Refining a nanobody against a DUF2911 domain-containing protein

The target, a DUF2911 domain-containing protein from Cytophagales: MKYFILLIFLASFTQIEAQTNGASYKMSSNTVDEMDIVIKYERLKLNGRDVWGTEIPYNMVWKPGITKPPVLTIDRAAEIGQTKLTAGSYSIFTIPGNRYWTVMITPESEVYDQEKVLTTLQVPVKSTPGKVEQMQFSINNYGYVIFAWDNIHWSFEIDPL

The starting nanobody, numbered sequentially along its chain: QVQLAESGGGLVQAGGSLRLSCAASGRISDDDAFGWFRQAPGKERDFVAGILLIEDFTYYADSVKGRFTITRDNYKNTLYLQMDSLKPEDTAVYYCKGYMLTNTNEEYFSVWGQGTLVTVSS

Modelled complex:
Amino acid sequence: MKYFILLIFLASFTQIEAQTNGASYKMSSNTVDEMDIVIKYERLKLNGRDVWGTEIPYNMVWKPGITKPPVLTIDRAAEIGQTKLTAGSYSIFTIPGNRYWTVMITPESEVYDQEKVLTTLQVPVKSTPGKVEQMQFSINNYGYVIFAWDNIHWSFEIDPL
Amino acid sequence: QVQLAESGGGLVQAGGSLRLSCAASGRISDDDAFGWFRQAPGKERDFVAGILLIEDFTYYADSVKGRFTITRDNYKNTLYLQMDSLKPEDTAVYYCKGYMLTNTNEEYFSVWGQGTLVTVSS
Repeated sequence: MKYFILLIFLASFTQIEAQTNGASYKMSSNTVDEMDIVIKYERLKLNGRDVWGTEIPYNMVWKPGITKPPVLTIDRAAEIGQTKLTAGSYSIFTIPGNRYWTVMITPESEVYDQEKVLTTLQVPVKSTPGKVEQMQFSINNYGYVIFAWDNIHWSFEIDPL
Repeated sequence: QVQLAESGGGLVQAGGSLRLSCAASGRISDDDAFGWFRQAPGKERDFVAGILLIEDFTYYADSVKGRFTITRDNYKNTLYLQMDSLKPEDTAVYYCKGYMLTNTNEEYFSVWGQGTLVTVSS
């Protein structure tokens, strides 16, 4: 019974979801120290655009996506950015910067609310060799959530409790 | 200072396979990123594949996705590009590029290899 539910869940997480208002979704998942981590986010491509500092201004709140921010789901308590979070679903918002991005974790919401920010992280911006055409969130085996798109990448750690 | 050396190029028939190597002469950190690029005659140098080491994240140009695989060998300080189902359009000089952090954390300290020629005959 538990394995049937898990298998269905894993299969669902590896597929591109149906569009919402013209957007399609991606999922990334991993299990780290028996904690399941899932990120669902909207598919977004460069399509020949320069995005940083133009379509996506620096120093302003940006939800990675078109209509909805990424949703991070954890099935156990974890520490993110010195804040302990319970199992549940959370939204990721950002403030892009040249050397650092600010990453804000909130309760699940489509709209950013500064007063509901649960934790804030400063993440150093690193360059990619060549451009990452499709925006990607991934989770490595050490509990890092990784963002990569266009010419940059950054990461932050989810530490199971 | 790190130097990069590509090897494994040669002549192969369409549909064949080659594996390119990019050996680093100095220390590679898990914070480093690497990419493969190629330049066909009369064209600009184009991105082929990239890897972010600590993230263990790979990504590919659409033209090679599903046919090429970038990997690393932690013991030999070497990166590989496995090229399968080669086409004449893959004929190019292939370059390895590294993006490495300096002691001052300059984001764009980068190094190119000297290239290795791949020729795919029809």

Nothing here is measured in a lab: the structures are computed, and each effect is judged by how a model rates the predicted interface.

What happens when the nanobody's CDR1 gains a hydroxyl group through A33S? The replacement is predicted to be neutral. Ser33 rests against Pro129, in a target loop, just as Ala33 does, so either small side chain appears to fit. The starting design remains the running best.

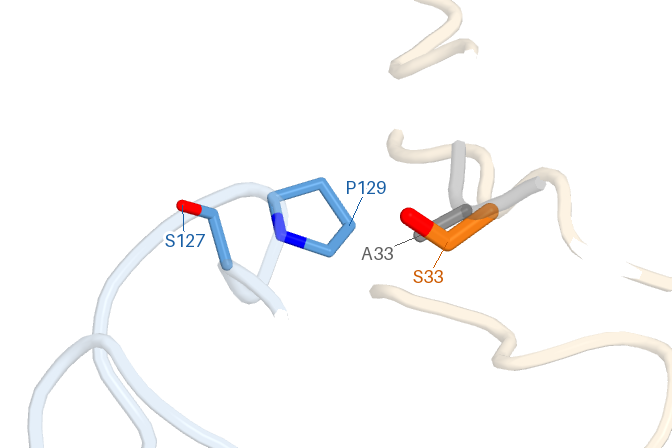
A33S is shown near target Ser127 and Pro129, with the old side chain gray, the new one orange and target residues blue. These views use one predicted model apiece and draw its polar contacts as dashes; the text goes by what most predictions agree on, which may be fewer bonds.

How does the design respond to E55L and Y59V, both in CDR2? It ranks worse, and the model cannot place it reliably. In the running best, Glu55 touches target Ile146 and hydrogen-bonds to His153, while Tyr59 lies against target Pro129 and Val132 and hydrogen-bonds to the Pro129 backbone. Neither new side chain can form such bonds, but their effects cannot be separated.

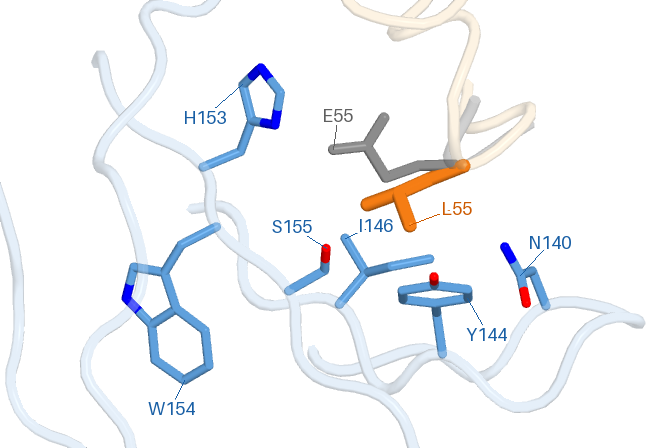
E55L is laid onto the earlier design's pose, near target Asn140, Ile146 and His153.

What about Y59F, together with G35T in CDR1? The pair is predicted to weaken binding and leaves the binding position uncertain. Phenylalanine keeps the ring of Tyr59 but lacks its hydrogen-bonding hydroxyl. Threonine adds bulk where Gly35 only grazes target Pro129. A lost bond, crowding or both could be responsible.

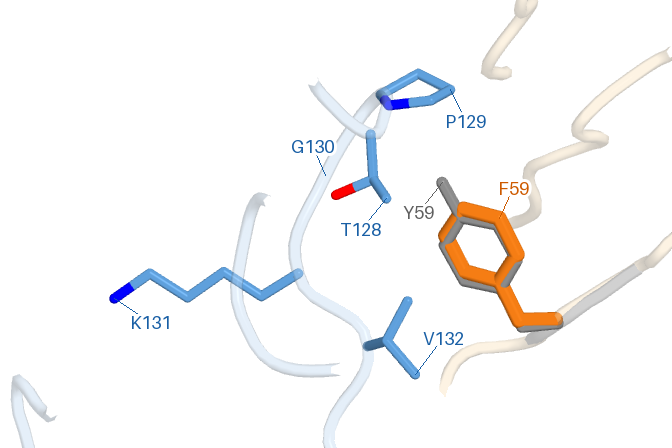
Y59F is laid onto the earlier design's pose, beside the target stretch from Thr128 to Val132.

Where do the CDR2 replacements I54V and Y59K lead? They give a poorer predicted binder with no dependable placement. Ile54 hydrogen-bonds to target Asn140 through the backbone, which valine could in principle preserve. Lysine is the more drastic change, putting a flexible, charged chain where a ring meets target Pro129 and Val132, though this step does not isolate it.

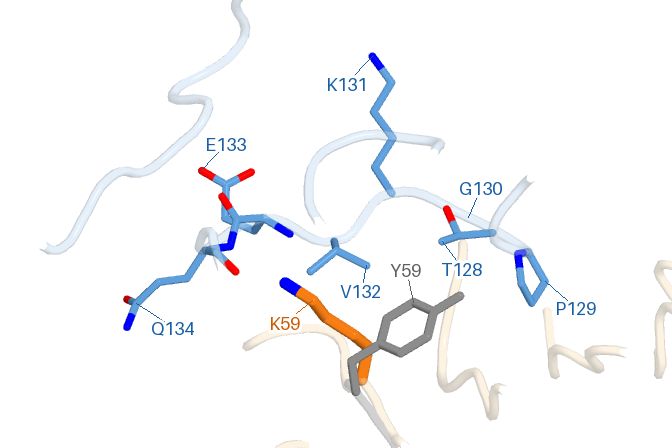
Y59K is laid onto the earlier design's pose, near target Pro129, Lys131 and Val132.

What follows when two aromatic residues turn polar, with F57S in CDR2 and Y108D in CDR3? The change is predicted to be harmful, and no trustworthy complex emerges. Phe57 covers Gln136 and Ala148 on the target's strands, and Tyr108 leans on Ser127 in its loop. Removing both rings plausibly gives up too much contact surface.

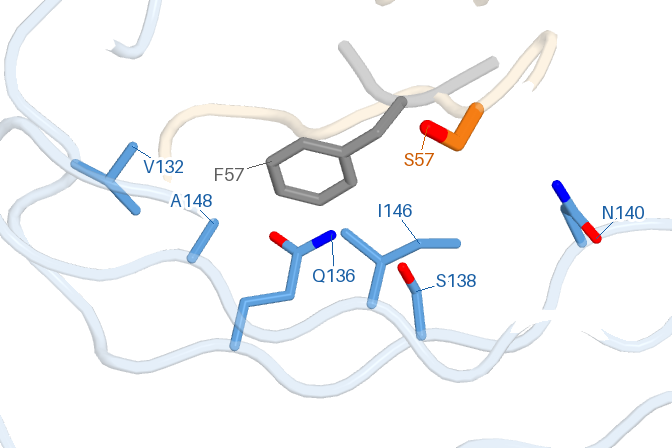
F57S is shown with target Val132, Gln136 and Ala148.

How do larger side chains fare, with A33F in CDR1 and G50I in CDR2? This variant ranks worse and cannot be positioned with confidence. Ala33 already touches target Pro129, so a phenyl ring may have nowhere to go. Gly50 makes no consistent target contact, but isoleucine there could disturb the nanobody's own packing.

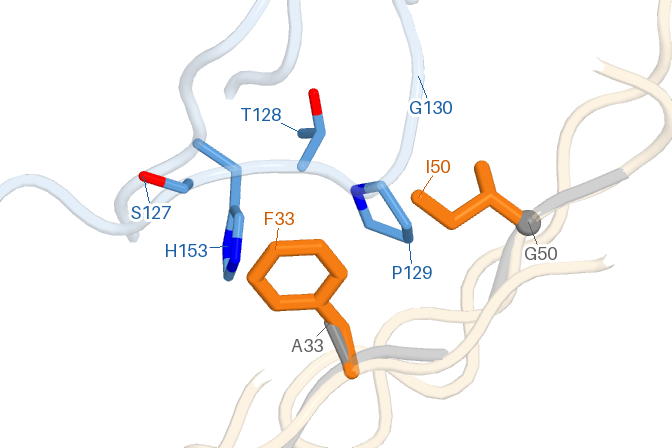
A33F and G50I are laid onto the earlier design's pose, near target Thr128, Pro129 and His153.

What do F57L and Y59R do in CDR2? Together they are predicted to be deleterious, again without a reliable arrangement of the two proteins. Leucine offers target Gln136 and Ala148 less flat surface than Phe57, and arginine brings charge to the nonpolar side chains of target Pro129 and Val132. Either could matter, and the starting design is still the running best.

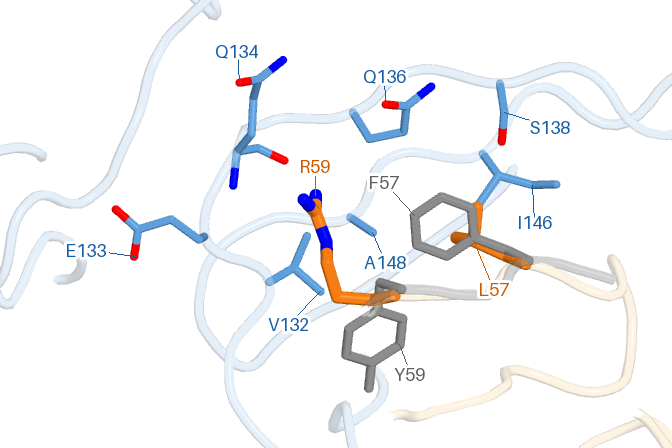
Y59R and F57L are laid onto the earlier design's pose, near target Val132, Gln136 and Ala148.

What does E55N do on its own? It is predicted to strengthen binding greatly, and it joins the running best. Asn55 keeps the contact with target Ile146 but hydrogen-bonds to Ser138 instead of His153. Nanobody Ile54 now also meets Ile146 and Asp31 settles against target Lys126, while Phe57 leaves target Ala148. A shorter, uncharged amide seems to seat CDR2 better on these strands than a carboxylate does.

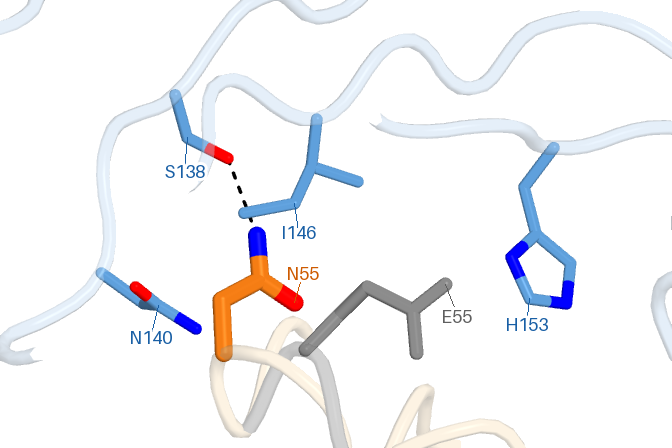
E55N is shown with target Ser138, Asn140, Ile146 and His153.

What if A33S returns, now with Y99I in CDR3? The result is a better predicted binder, and both replacements are carried forward. Ser33 still meets target Pro129, and Ile99 touches Ser127, Thr128 and Pro129 as Tyr99 did, while nanobody Asp31 loses its packing against target Lys126. The contacts do not explain the gain. The earlier neutral result for A33S points toward Ile99, but that step used a different background.

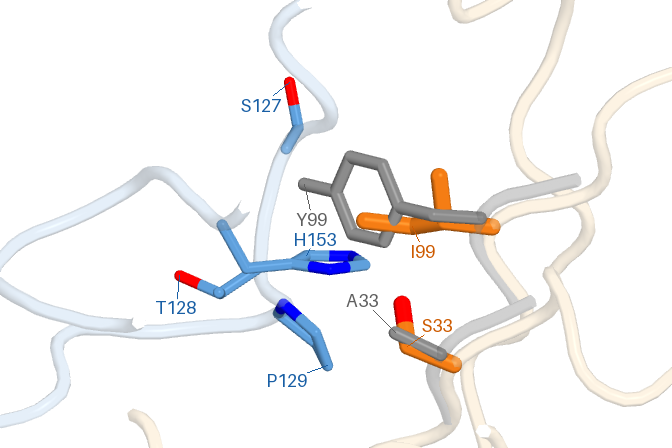
Y99I and A33S are shown with target Ser127, Thr128 and Pro129.

What comes of trimming CDR3 with L101A? It is predicted to be harmless, with no clear advantage, so the running best keeps leucine. Leu101 touches target Lys126 and alanine does not, but nanobody Asp31 regains its packing against that lysine. The leucine contact therefore looks dispensable, perhaps because Asp31 compensates.

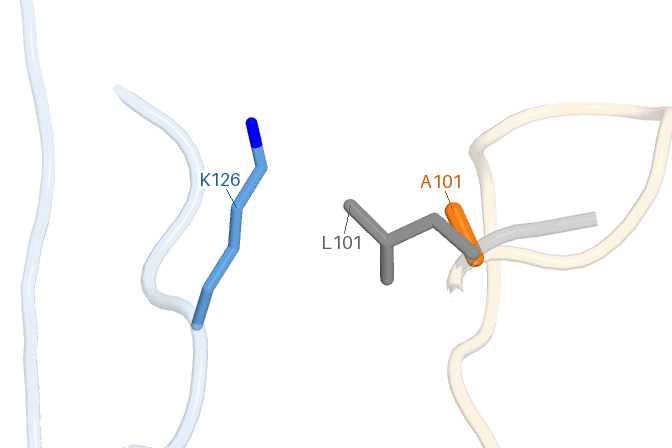
L101A is shown with target Lys126.

How does I54S affect CDR2? It is predicted to weaken binding. Ser54 preserves the backbone hydrogen bond to target Asn140 but loses the contact that Ile54 makes with target Ile146. Since this replacement comes alone, it suggests that the hydrophobic side chain contributes something the backbone bond cannot supply. Ile54 stays.

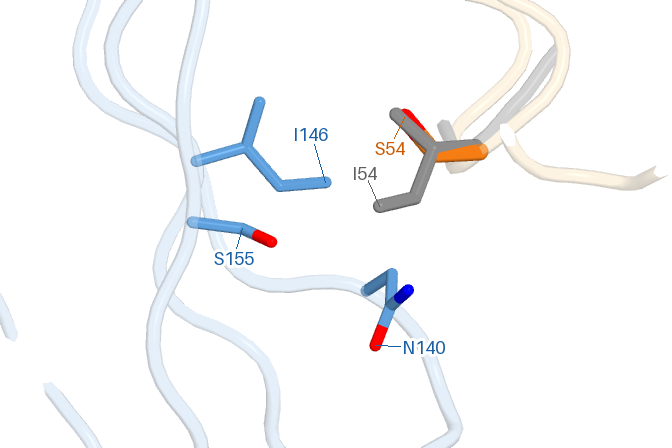
I54S is shown with target Asn140, Ile146 and Ser155.

What is the effect of N105T in CDR3? The design ranks about the same, and the replacement is not kept. Neither asparagine nor threonine engages the target consistently, which fits a position tolerant of small polar residues. Nanobody Leu52 picks up a contact with target Thr128, to no evident benefit.

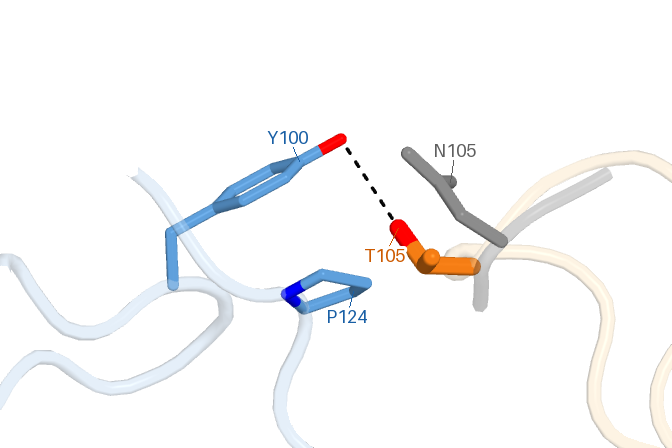
N105T is shown with target Tyr100 and Pro124.

What happens with G35R in CDR1 and E106Q in CDR3? The design ranks far worse, and the model finds no convincing way to seat it. Gly35 sits just within reach of target Pro129, whereas Glu106 has no regular target partner. A long, charged arginine crowding the site is the likelier cause, although neither replacement is tried alone.

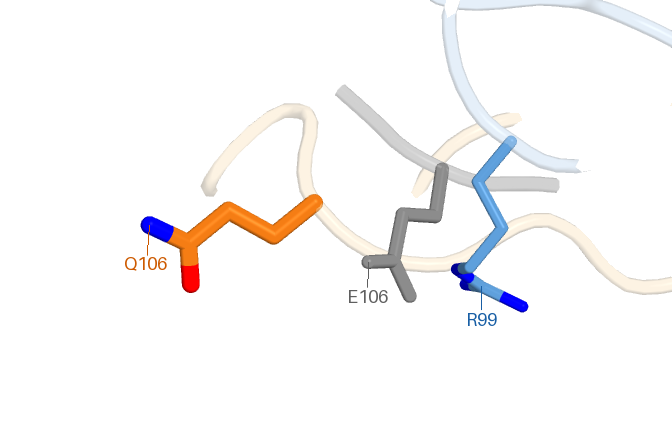
E106Q is laid onto the earlier design's pose, near target Arg99.

How do S33T and Y59L work out together? They make a much poorer predicted binder. Thr33 keeps target Pro129 and adds a hydrogen bond to His153. Leu59 still touches Pro129 and Val132, trading Lys131 for Gly130, but the hydrogen bond to the Pro129 backbone is gone.

Elsewhere, nanobody Phe37 loses target Pro129 and Ile99 loses Ser127 and Thr128, while Leu52 gains Pro129 and Asp31 gains packing against Lys126. The target loop appears to sit differently, and either replacement could be behind the shift.

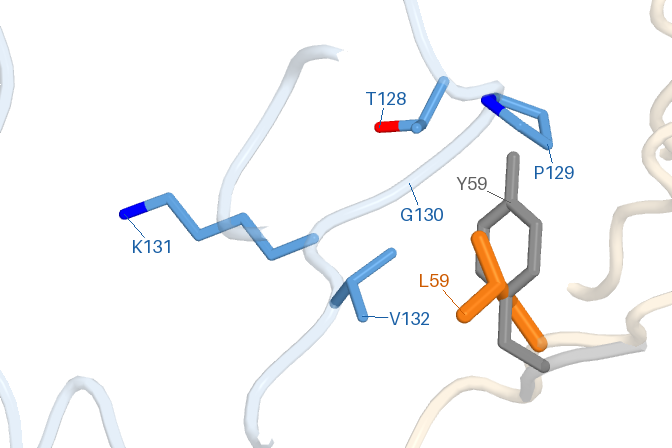
Y59L is shown near target Pro129, Gly130 and Val132, with the old binder laid onto the new pose.

What results from N55E in CDR2 combined with E107D in CDR3? The pair is predicted to be strongly deleterious. Glu55 still touches target Ile146, but the hydrogen bond to Ser138 disappears, as does the backbone bond between nanobody Ile54 and target Asn140. Position 107 makes no lasting contact in either form. Given the large gain from E55N alone, undoing it is the probable cause.

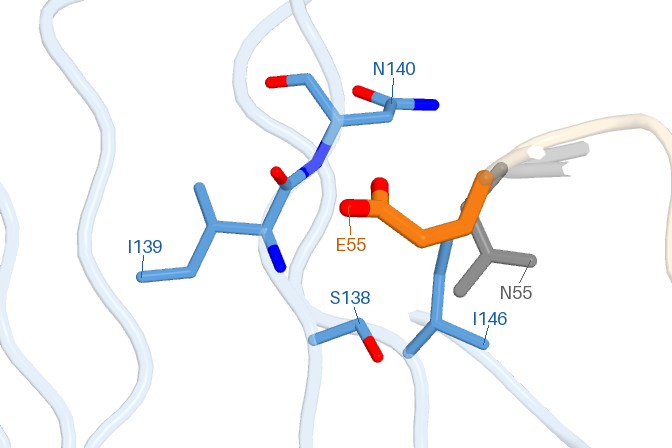
N55E is shown with target Ser138, Asn140 and Ile146.

And if E107D is paired with D31E in CDR1? This combination is predicted to be neutral and is not carried forward. Asp31 forms a salt bridge with target Lys126, which the longer Glu31 only brushes, and Asp107 makes faint contact with target Arg99. The salt bridge may be less than essential. The tolerance of Asp107 here also supports blaming Glu55 in the previous step.

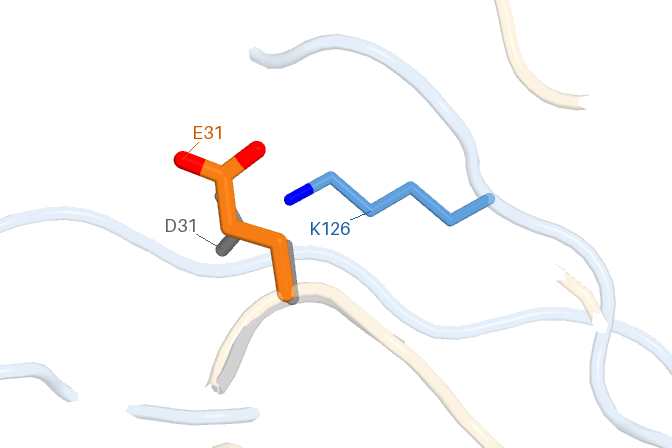
D31E is shown with target Lys126.

What does S33W do by itself? It is predicted to be very harmful, leaving no well-defined complex. Ser33 lies directly against target Pro129, and tryptophan's double ring probably cannot fit there. That reading agrees with the tolerance of alanine and serine, and with the poorer variants carrying phenylalanine or threonine, though those had second replacements.

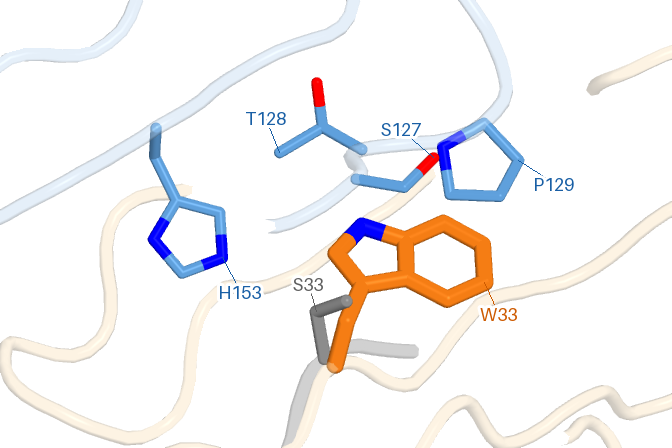
S33W is shown with target Ser127, Thr128, Pro129 and His153.

How does CDR3 respond to T102N and Y108E? The pair is predicted to be beneficial, and both enter the running best. Position 102 has no stable target contact before or after. Tyr108 no longer holds the target in the preceding design, whereas Glu108 lies against target Lys126 and Ser127 and hydrogen-bonds to both the side chain and backbone of Ser127. Nanobody Ser33 also gains a hydrogen bond to that backbone.

A carboxylate suits these hydrogen-bond donors and the neighboring positive charge, so Glu108 is the plausible contributor, though it is not isolated. The earlier Y108D variant is no fair comparison, since it also lacked Phe57.

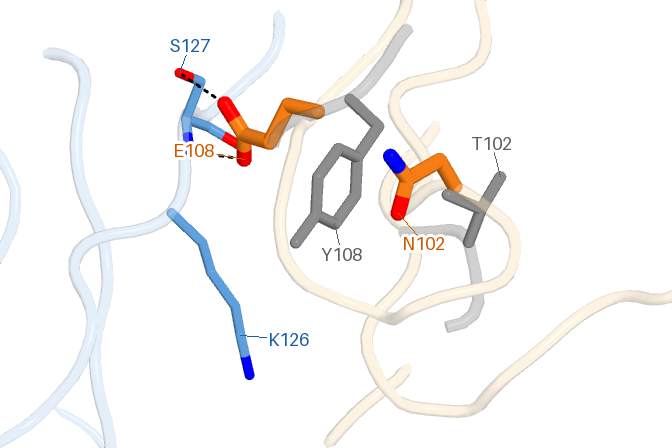
Y108E and T102N are shown with target Lys126 and Ser127.

The best design overall carries A33S, E55N, Y99I, T102N and Y108E. It is a far better predicted binder than the start, and its interface is modelled with confidence.

Its sequence: QVQLAESGGGLVQAGGSLRLSCAASGRISDDDSFGWFRQAPGKERDFVAGILLINDFTYYADSVKGRFTITRDNYKNTLYLQMDSLKPEDTAVYYCKGIMLNNTNEEEFSVWGQGTLVTVSS

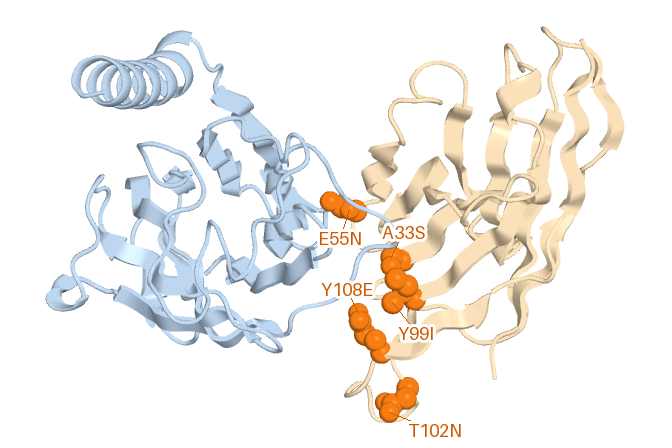
The whole final complex is shown with the target pale blue, the binder pale orange and the side chains that differ from the start as orange spheres.

What, then, does this target want from a binder? The predictions favor a close fit around its loop from Lys126 to Val132. Target Pro129 is central, surrounded by nanobody Ser33, Phe37, Phe47, Tyr59 and Ile99. Position 33 does best small, and compact, hydrophobic isoleucine suits position 99. Tyrosine at 59 supplies both a ring and a hydrogen bond to the loop's backbone. Every variant without it ranks worse, though each has a second change. At the loop's polar end, the favored design presents acidic Asp31 and Glu108 to target Lys126, with Glu108 and Ser33 hydrogen-bonding to Ser127.

On the target's strands, the predictions favor uncharged Asn55 bonding to Ser138, and hydrophobic Ile54 covering Ile146 while its backbone bonds to Asn140. Nanobody Leu52 against target His153, and Phe57 against Val132 and Gln136, complete that surface. Positions 101, 105 and 107 appear more forgiving.

The clearest things to avoid are tryptophan at 33, serine at 54 and glutamate at 55. On the weaker evidence of paired replacements, the predictions also favor keeping glycine at 35 and 50 and the aromatic rings at 57 and 59.